# Reshaping a nanobody against heat shock protein 15

The target is heat shock protein 15 from Pseudomonadota, possibly a single domain of it. The binding site spans several strands, where hydrophobic side chains lie among charged ones, and an adjoining acidic loop.

Target sequence: MNGEARQRVDVWLVRARFAKTRAAAARLITEGGVRLEHNGQPRRIEKPAVELAPGDILVLPLRGALRAIRIEALPARRGPAAEARQLYSELDAERLA

Starting nanobody: EVQLVESGGGVVQPGGSLRLSCAASGFAISKQLIYWYRQAAGIERELIARISNAGTAKYVDSVKGRFTISRDNSENTMYLQMNSLRAEDTGLYYCAKERYTVDWERKTIWGQGTLVTVSS

In silico complex, binder last:
């Protein structure tokens, strides 16, 4: 895709099965330490309306650990788990001590 | 300790083939996005291919159709099959991965590299 498609982070988190609801996704974003790296520039995000593009890296503090993922696709729906796993690639992250 | 070790480099003629290996230790290669880079003399390292934890491979245009990335999870090893080699493919080939620290910094972990020379 030559143009840059975008999708709100709260929507993406639900569709990629990181959260069950938009409200849960929004709380994750507003309450704690989510980072977005866009064009190599990392920043903390606190607003659920912030948009993702393919190639972005999202770093999430989940269940006492960091999960770092690269966005591969912006889906139109919340599909089954196997479909969701194709939406991102896992990167390594340190475990909390 | 997280480590990546490349092997399989050598001297080949134009049009020849070579298979590089990237052996991983300290993590399961199937769980993370892993990259191949190369570096020609006097040039910055260039991303050439990557394979995701889901097994999806992507390539830059200059190697598409000639290079194939794969992995063997039982050997914890990623491979790069290089066919139809050209002089411009000469360089030091690295596998790499990214790691985020508890301080939210992104670090790249590199292997030592394996040299590929394409010459008559």
């Amino acid at each position: 895709m030559n143009g840059e498609a975008r999708q709100r982070v709260d929507v993406w988190l639900v569709r990629a099965r990181f959260a069950k609801t938009r409200a849960a996704a929004a709380r994750l974003i507003t309450e704690g330490g989510v980072r977005l790296e866009h064009n190599g520039q990392p920043r903390r995000i606190e607003k659920p309306a912030v948009e993702l593009a393919p190639g972005d890296i999202l770093v999430l503090p989940l269940r006492g650990a960091l999960r770092a993922i690269r966005i591969e696709a912006l889906p139109a729906r919340r599909g089954p788990a196997a479909e969701a796993r194709q939406l991102y690639s896992e990167l390594d992250a340190e475990r909390l001590a | 300790e997280v480590q990546l070790v490349e092997s399989g480099g050598g001297v080949v003629q134009p049009g020849g083939s070579l298979r590089l290996s990237c052996a991983a230790s300290g993590f399961a290669i199937s769980k993370q996005l892993i990259y191949w880079y190369r570096q020609a003399a006097g040039i910055e390292r260039e991303l050439i291919a990557r394979i995701s934890n889901a097994g999806t491979a992507k390539y830059v245009d200059s190697v598409k159709g000639r290079f194939t990335i794969s992995r063997d999870n039982s050997e914890n090893t990623m491979y790069l099959q290089m066919n139809s080699l050209r002089a411009e493919d000469t360089g030091l080939y690295y596998c790499a991965k990214e790691r985020y620290t508890v301080d939210w910094e992104r670090k790249t972990i590199w292997g030592q590299g394996t040299l590929v020379t394409v010459s008559s």

The binder's CDR1 and CDR3 form backbone hydrogen bonds with target E90, D92 and E94, while CDR2 makes salt bridges to target E72. Numbering is sequential along each chain, not by an antibody scheme. All structures and binding outcomes here are computed, not measured. Each variant builds on the current lead, the best design so far, which is initially the starting nanobody.

## Q32->N

The Q32->N variant is predicted to show weaker binding than the current lead. In CDR1, Q32 rests against target D92 and hydrogen-bonds to it. Asparagine keeps the amide but is one carbon shorter, apparently too short to hold that contact.

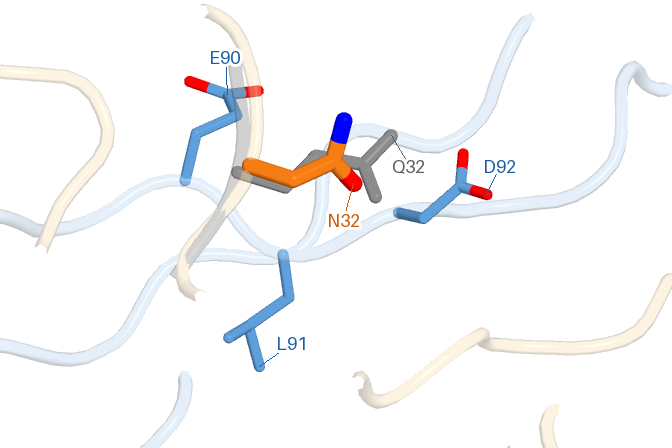
Q32->N near target E90, L91 and D92, with the old side chain gray, the new one orange and target residues blue. The close-ups each come from a single predicted structure, whose polar contacts are dashed; the text follows the consensus of the predictions, so the two can differ.

## Q32->Y/E98->D

In the model, Q32->Y/E98->D leaves the binder holding the target more tightly, and it becomes the current lead. Tyrosine preserves the hydrogen bond to target D92 and also covers E90 and L91. In CDR3, the shorter D98 gives up a salt bridge to target R70 and a backbone bond to D92. The ring's broader contact may outweigh these losses, although this pair alone cannot separate the changes.

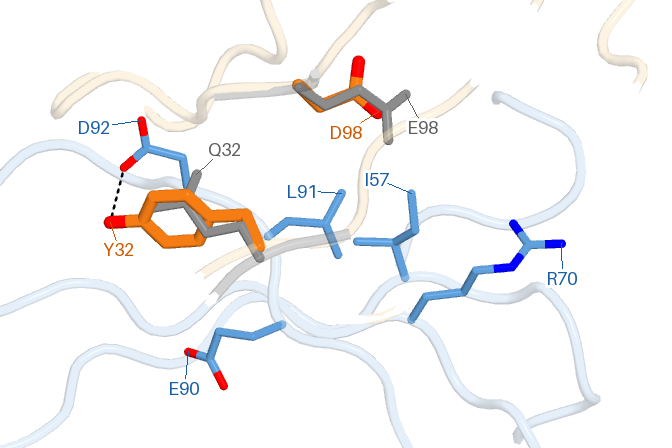
Q32->Y/E98->D with target R70, E90, L91 and D92.

## R106->I

Against the current lead, R106->I is computed to be far worse. CDR3's R106 forms a salt bridge with target E37, which a short, uncharged isoleucine cannot replace. The variant has no reliable placement on the target, suggesting that this charge pair helps anchor the loop.

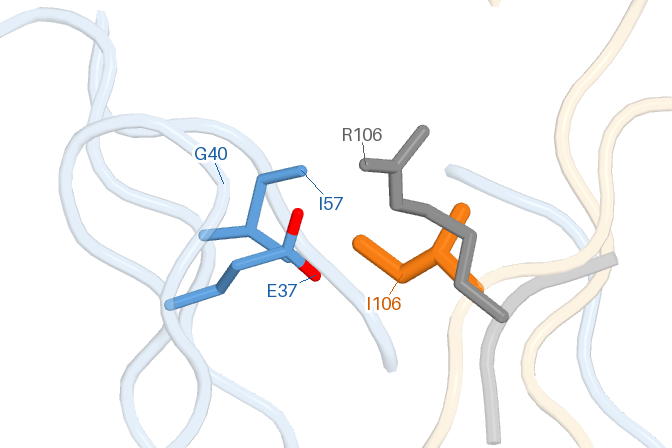
R106->I laid onto the earlier pose, near target E37, G40 and I57.

## L33->Q/S52->Q/N53->W

The L33->Q/S52->Q/N53->W variant is expected to bind much more weakly. In the current lead, L33 lies against target R70 and S89, while CDR2's S52 grazes S89 and N53 hydrogen-bonds to the E90 backbone. Added bulk may crowd this strand, but no dependable complex emerges, and no single change can be blamed.

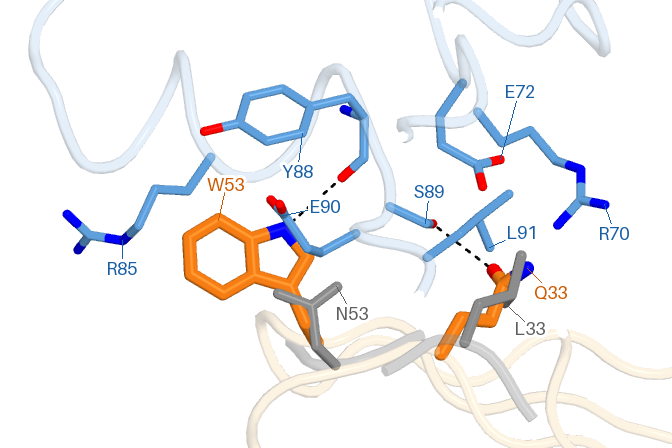
L33->Q and N53->W with target R70, S89, E90 and L91.

## Y32->F/R99->F/R106->G

By prediction, Y32->F/R99->F/R106->G leaves binding about as tight, and the current lead stays. The binder adopts a different pose, without the salt bridges from R99 to target D92 and from R106 to target E37. Both phenylalanines now meet target R85. The tie therefore says little about whether these changes suit the original pose.

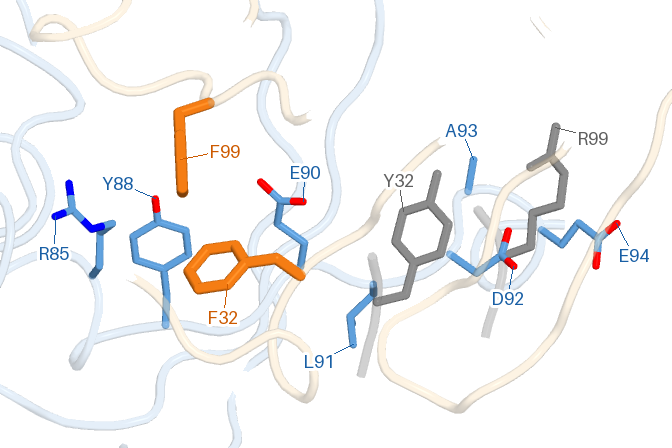
Y32->F and R99->F with target R85, Y88, E90 and D92.

## T101->I/D103->T

For T101->I/D103->T, the computed outcome is far worse than the current lead. In CDR3, I101 only brushes target E94, where threonine rests against it, and T103 makes no lasting contact. Between them, binder V102 loses its backbone hydrogen bond to E94, so the pair may distort the loop.

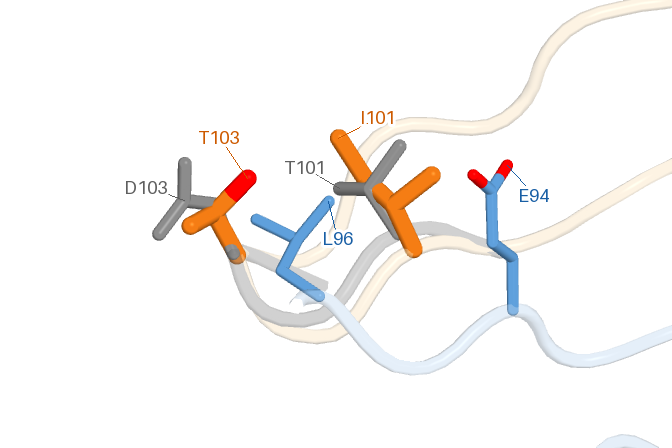
T101->I/D103->T beside target E94 and L96.

## S52->H

The S52->H variant is predicted to show much weaker binding. Serine and histidine both merely skim target S89, and the only loss elsewhere is between binder R99 and target A93. The contacts do not explain so large a drop.

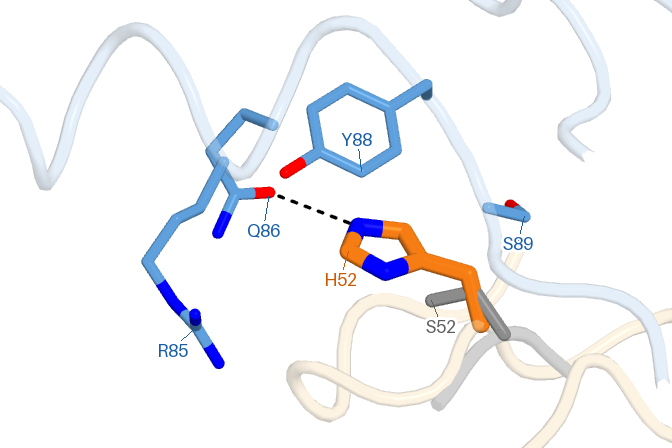
S52->H near target R85, Q86, Y88 and S89.

## L33->N/V102->Y/R106->V

As modelled, L33->N/V102->Y/R106->V leaves the binder holding on far less tightly. No trustworthy pose is found. The changes disturb three places: L33 against target R70 and S89, V102 against target E94 and L96, and R106 paired with target E37. Losing the arginine may be enough, given R106->I, but the others could contribute.

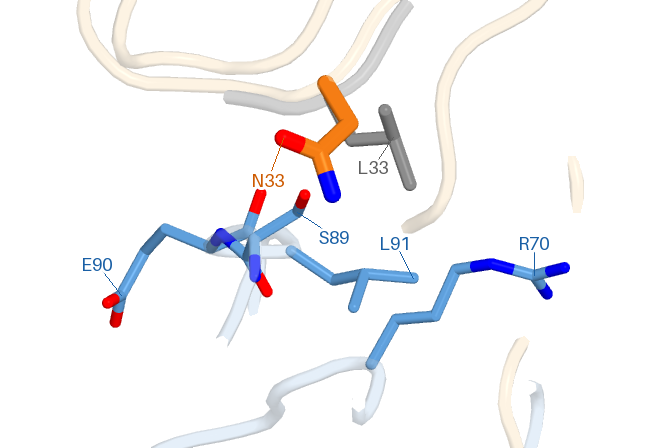
L33->N laid onto the earlier pose, near target R70, S89, E90 and L91.

## Y32->N/W104->E/R106->G

Relative to the current lead, Y32->N/W104->E/R106->G is predicted to be far worse. CDR3's W104 covers target G33, R35, V59, P61 and L66, a largely nonpolar patch that probably suits a carboxylate poorly. The binder shifts to another pose, where E104 pairs with target R85, and its N32 and G106 scarcely reach the target.

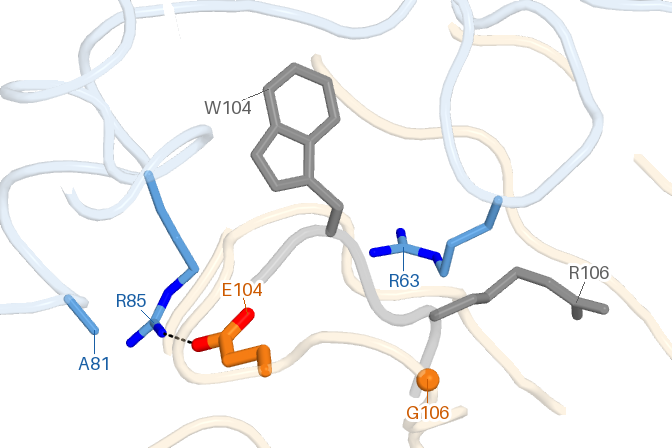
W104->E and R106->G near target R63, A81 and R85, with the old binder laid onto the new pose.

## D98->E

The D98->E variant is expected to bind on par with the current lead, so D98 stays. Glutamate restores the salt bridge to target R70 and the backbone bond to D92, without net benefit. This reversal separates the earlier pair of changes and points to binder Y32 as the source of that gain.

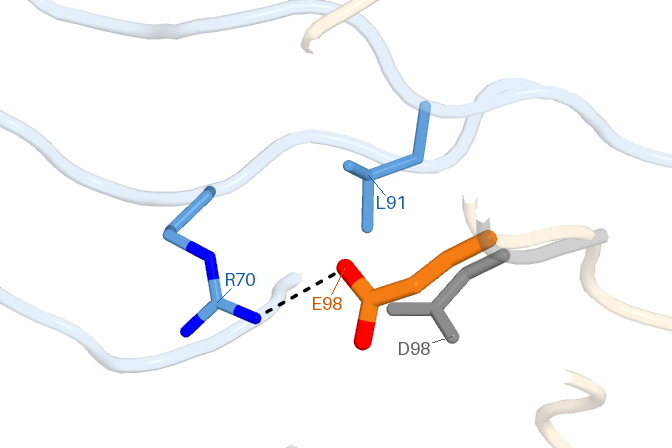
D98->E beside target R70 and L91.

## N53->W/Y100->N

In the model, N53->W/Y100->N leaves binding much looser. CDR3's Y100 sits against target I57, V59, A68 and A93 and hydrogen-bonds to E37. Asparagine is unlikely to fill that space, and the variant finds no convincing pose. However, N53->W also appears in an earlier variant with no settled pose, so either change could be responsible.

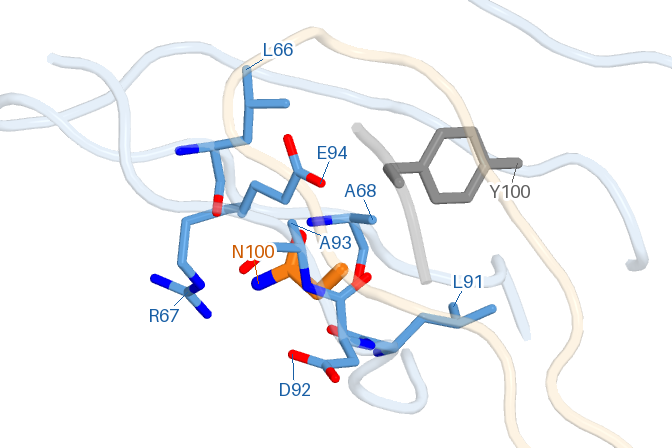
Y100->N laid onto the earlier pose, near target A68, D92, A93 and E94.

## N53->S

Set against the current lead, N53->S is computed to be worse. Asparagine lies against target E90 and hydrogen-bonds to its backbone, whereas serine hardly reaches it. Polarity alone seems insufficient here, because the side chain must also span the gap.

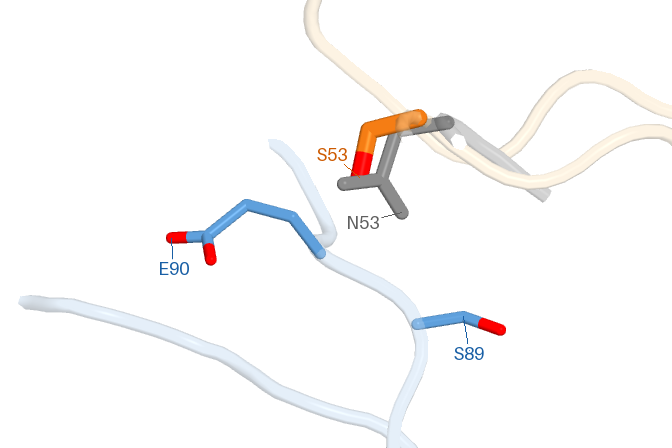
N53->S beside target S89 and E90.

## T101->V

The T101->V variant is predicted to bind more weakly. Valine has threonine's shape, with a methyl replacing the hydroxyl. Contact with target E94 fades, and binder V102 loses its backbone bond to that residue. The isoleucine-containing variant shows the same losses, suggesting that the hydroxyl helps position this stretch of CDR3.

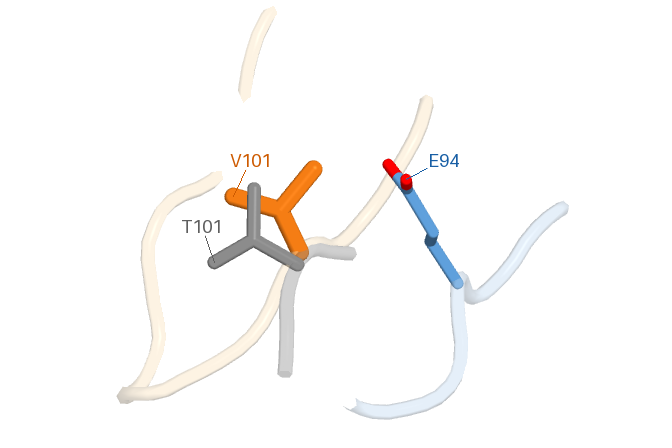
T101->V beside target E94.

## K97->Y

By prediction, K97->Y leaves the binder attached about as tightly, and it is not kept. At the base of CDR3, tyrosine replaces lysine's salt bridge to target D92 with a hydrogen bond. A neutral polar partner apparently serves about as well here as a charged one.

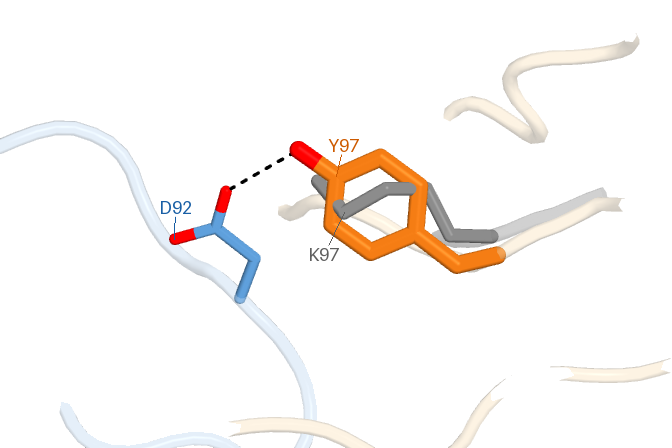
K97->Y beside target D92.

## A57->I/V102->A/W104->F

For A57->I/V102->A/W104->F, the computed outcome is better, making this the current lead. The binder's I57 has no stable target contact. Its A102 keeps the backbone bond to target E94 but leaves L96, while F104 covers a smaller patch of target R35, V59 and L66. Elsewhere, binder Y35 gains a hydrogen bond and D98 a salt bridge, both to target R70. These may help, but the contacts offer no clear cause, and no single change earns the credit.

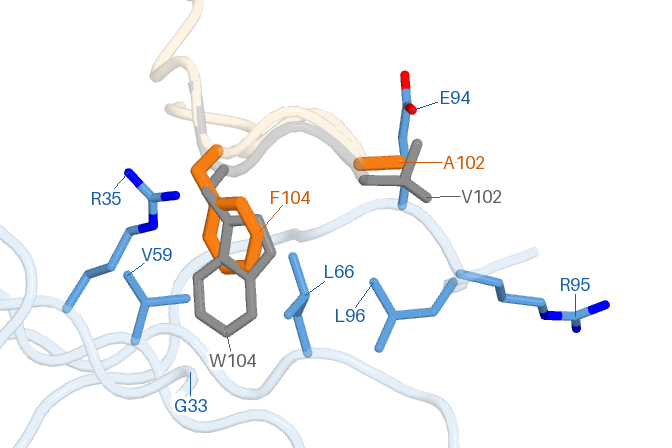
W104->F and V102->A with target R35, V59, L66, E94 and L96.

## F104->R

The F104->R variant is expected to show stronger binding and becomes the current lead. Arginine still lies across target R35, V59 and L66, and adds contact with G33, including a hydrogen bond to its backbone. Its long carbon chain plausibly substitutes for the ring while its tip supplies a donor. The gain comes despite losing both recently formed links to target R70.

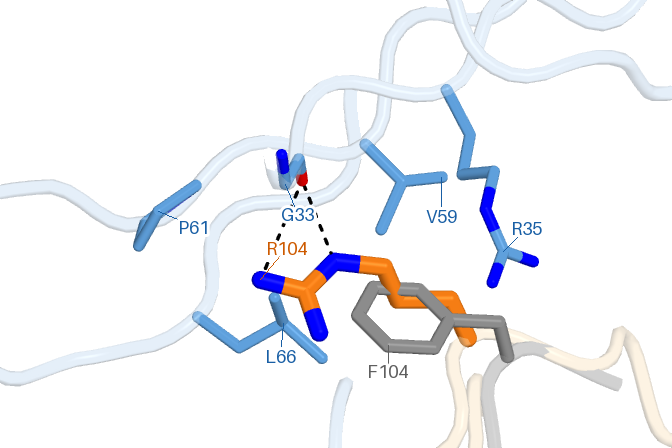
F104->R among target G33, R35, V59, P61 and L66.

## A54->S/A102->I/R104->W

As modelled, A54->S/A102->I/R104->W leaves binding less tight. Binder S54, like alanine, only grazes target R85 and Q86, and I102 adds contact with target L96. Tryptophan covers the same residues as arginine but lacks the bond to target G33. That loss is a plausible cause, though it is not isolated.

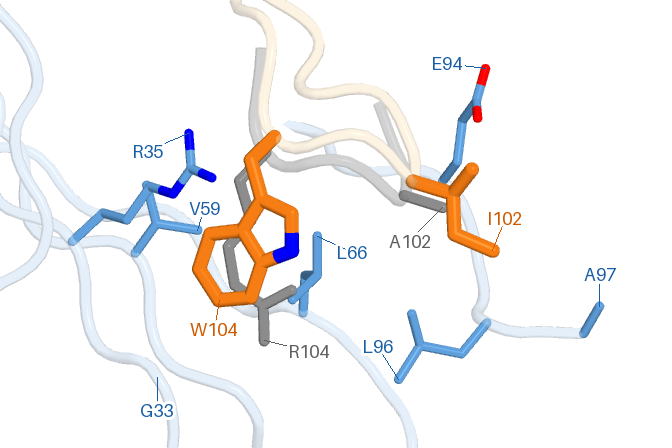
R104->W and A102->I with target G33, R35, V59, L66 and L96.

## Y32->R

Compared with the current lead, Y32->R is predicted to be worse. Arginine forms a salt bridge with target D92 and still touches L91, but gives up E90. Even beside acidic residues, tyrosine's broad coverage seems worth more than a complementary charge.

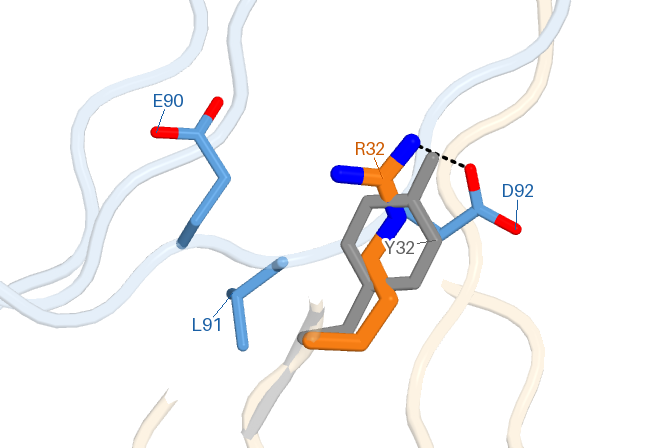
Y32->R beside target E90, L91 and D92.

## N53->K/R99->K/R106->L

The N53->K/R99->K/R106->L variant is expected to bind far more weakly. Binder K53 loses the bond to target E90's backbone, K99 moves its salt bridge from target D92 to E94, and L106 touches target I57 instead of pairing with E37. Binder Y100 and R104 also lose their hydrogen bonds to target E37 and G33, so the damage may be cumulative.

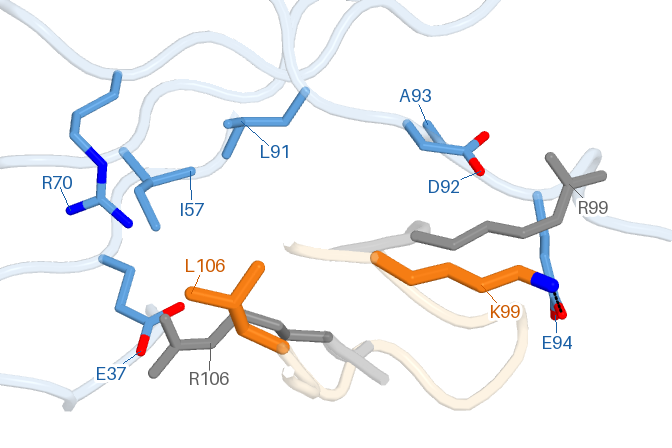
R99->K and R106->L with target E37, I57, D92 and E94.

## The final design: Q32->Y/A57->I/E98->D/V102->A/W104->R

The best design overall is the one reached with F104->R. It is predicted to bind far better than the starting nanobody, with a confidently modelled interface.

Final sequence: EVQLVESGGGVVQPGGSLRLSCAASGFAISKYLIYWYRQAAGIERELIARISNAGTIKYVDSVKGRFTISRDNSENTMYLQMNSLRAEDTGLYYCAKDRYTADRERKTIWGQGTLVTVSS

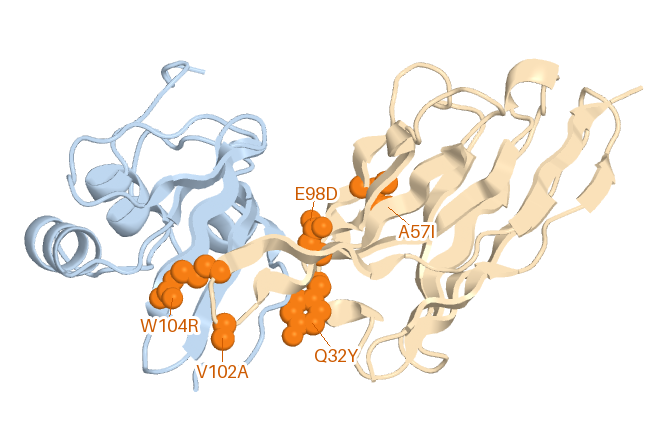
The final complex, with the target pale blue, the binder pale orange and side chains that differ from the start as orange spheres.

## What this target wants from a binder

The predictions favor a binder that follows the target's E90 to E94 stretch, with backbone hydrogen bonds from binder positions 33, 100 and 102. Around these, they favor tyrosine at 32 for coverage and a hydrogen bond, asparagine at 53 for reach, and threonine at 101, probably for its hydroxyl. Binder K97 and R99 pair with target D92, though tyrosine also serves at 97. Either acidic residue suits position 98.

Over the strands, the favored design keeps Y100 on the hydrophobic patch and R106 paired with target E37. Binder position 104 does best with arginine, which combines nonpolar contact with a bond to target G33.

The predictions argue against histidine at 52, shorter side chains at 32 or 53, arginine at 32 and aliphatic replacements at 101. Every variant lacking R106 fares far worse, except one that binds in a different modelled pose. An added salt bridge is no guarantee of improvement, as positions 32 and 98 show: reach and fit appear to matter at least as much as charge.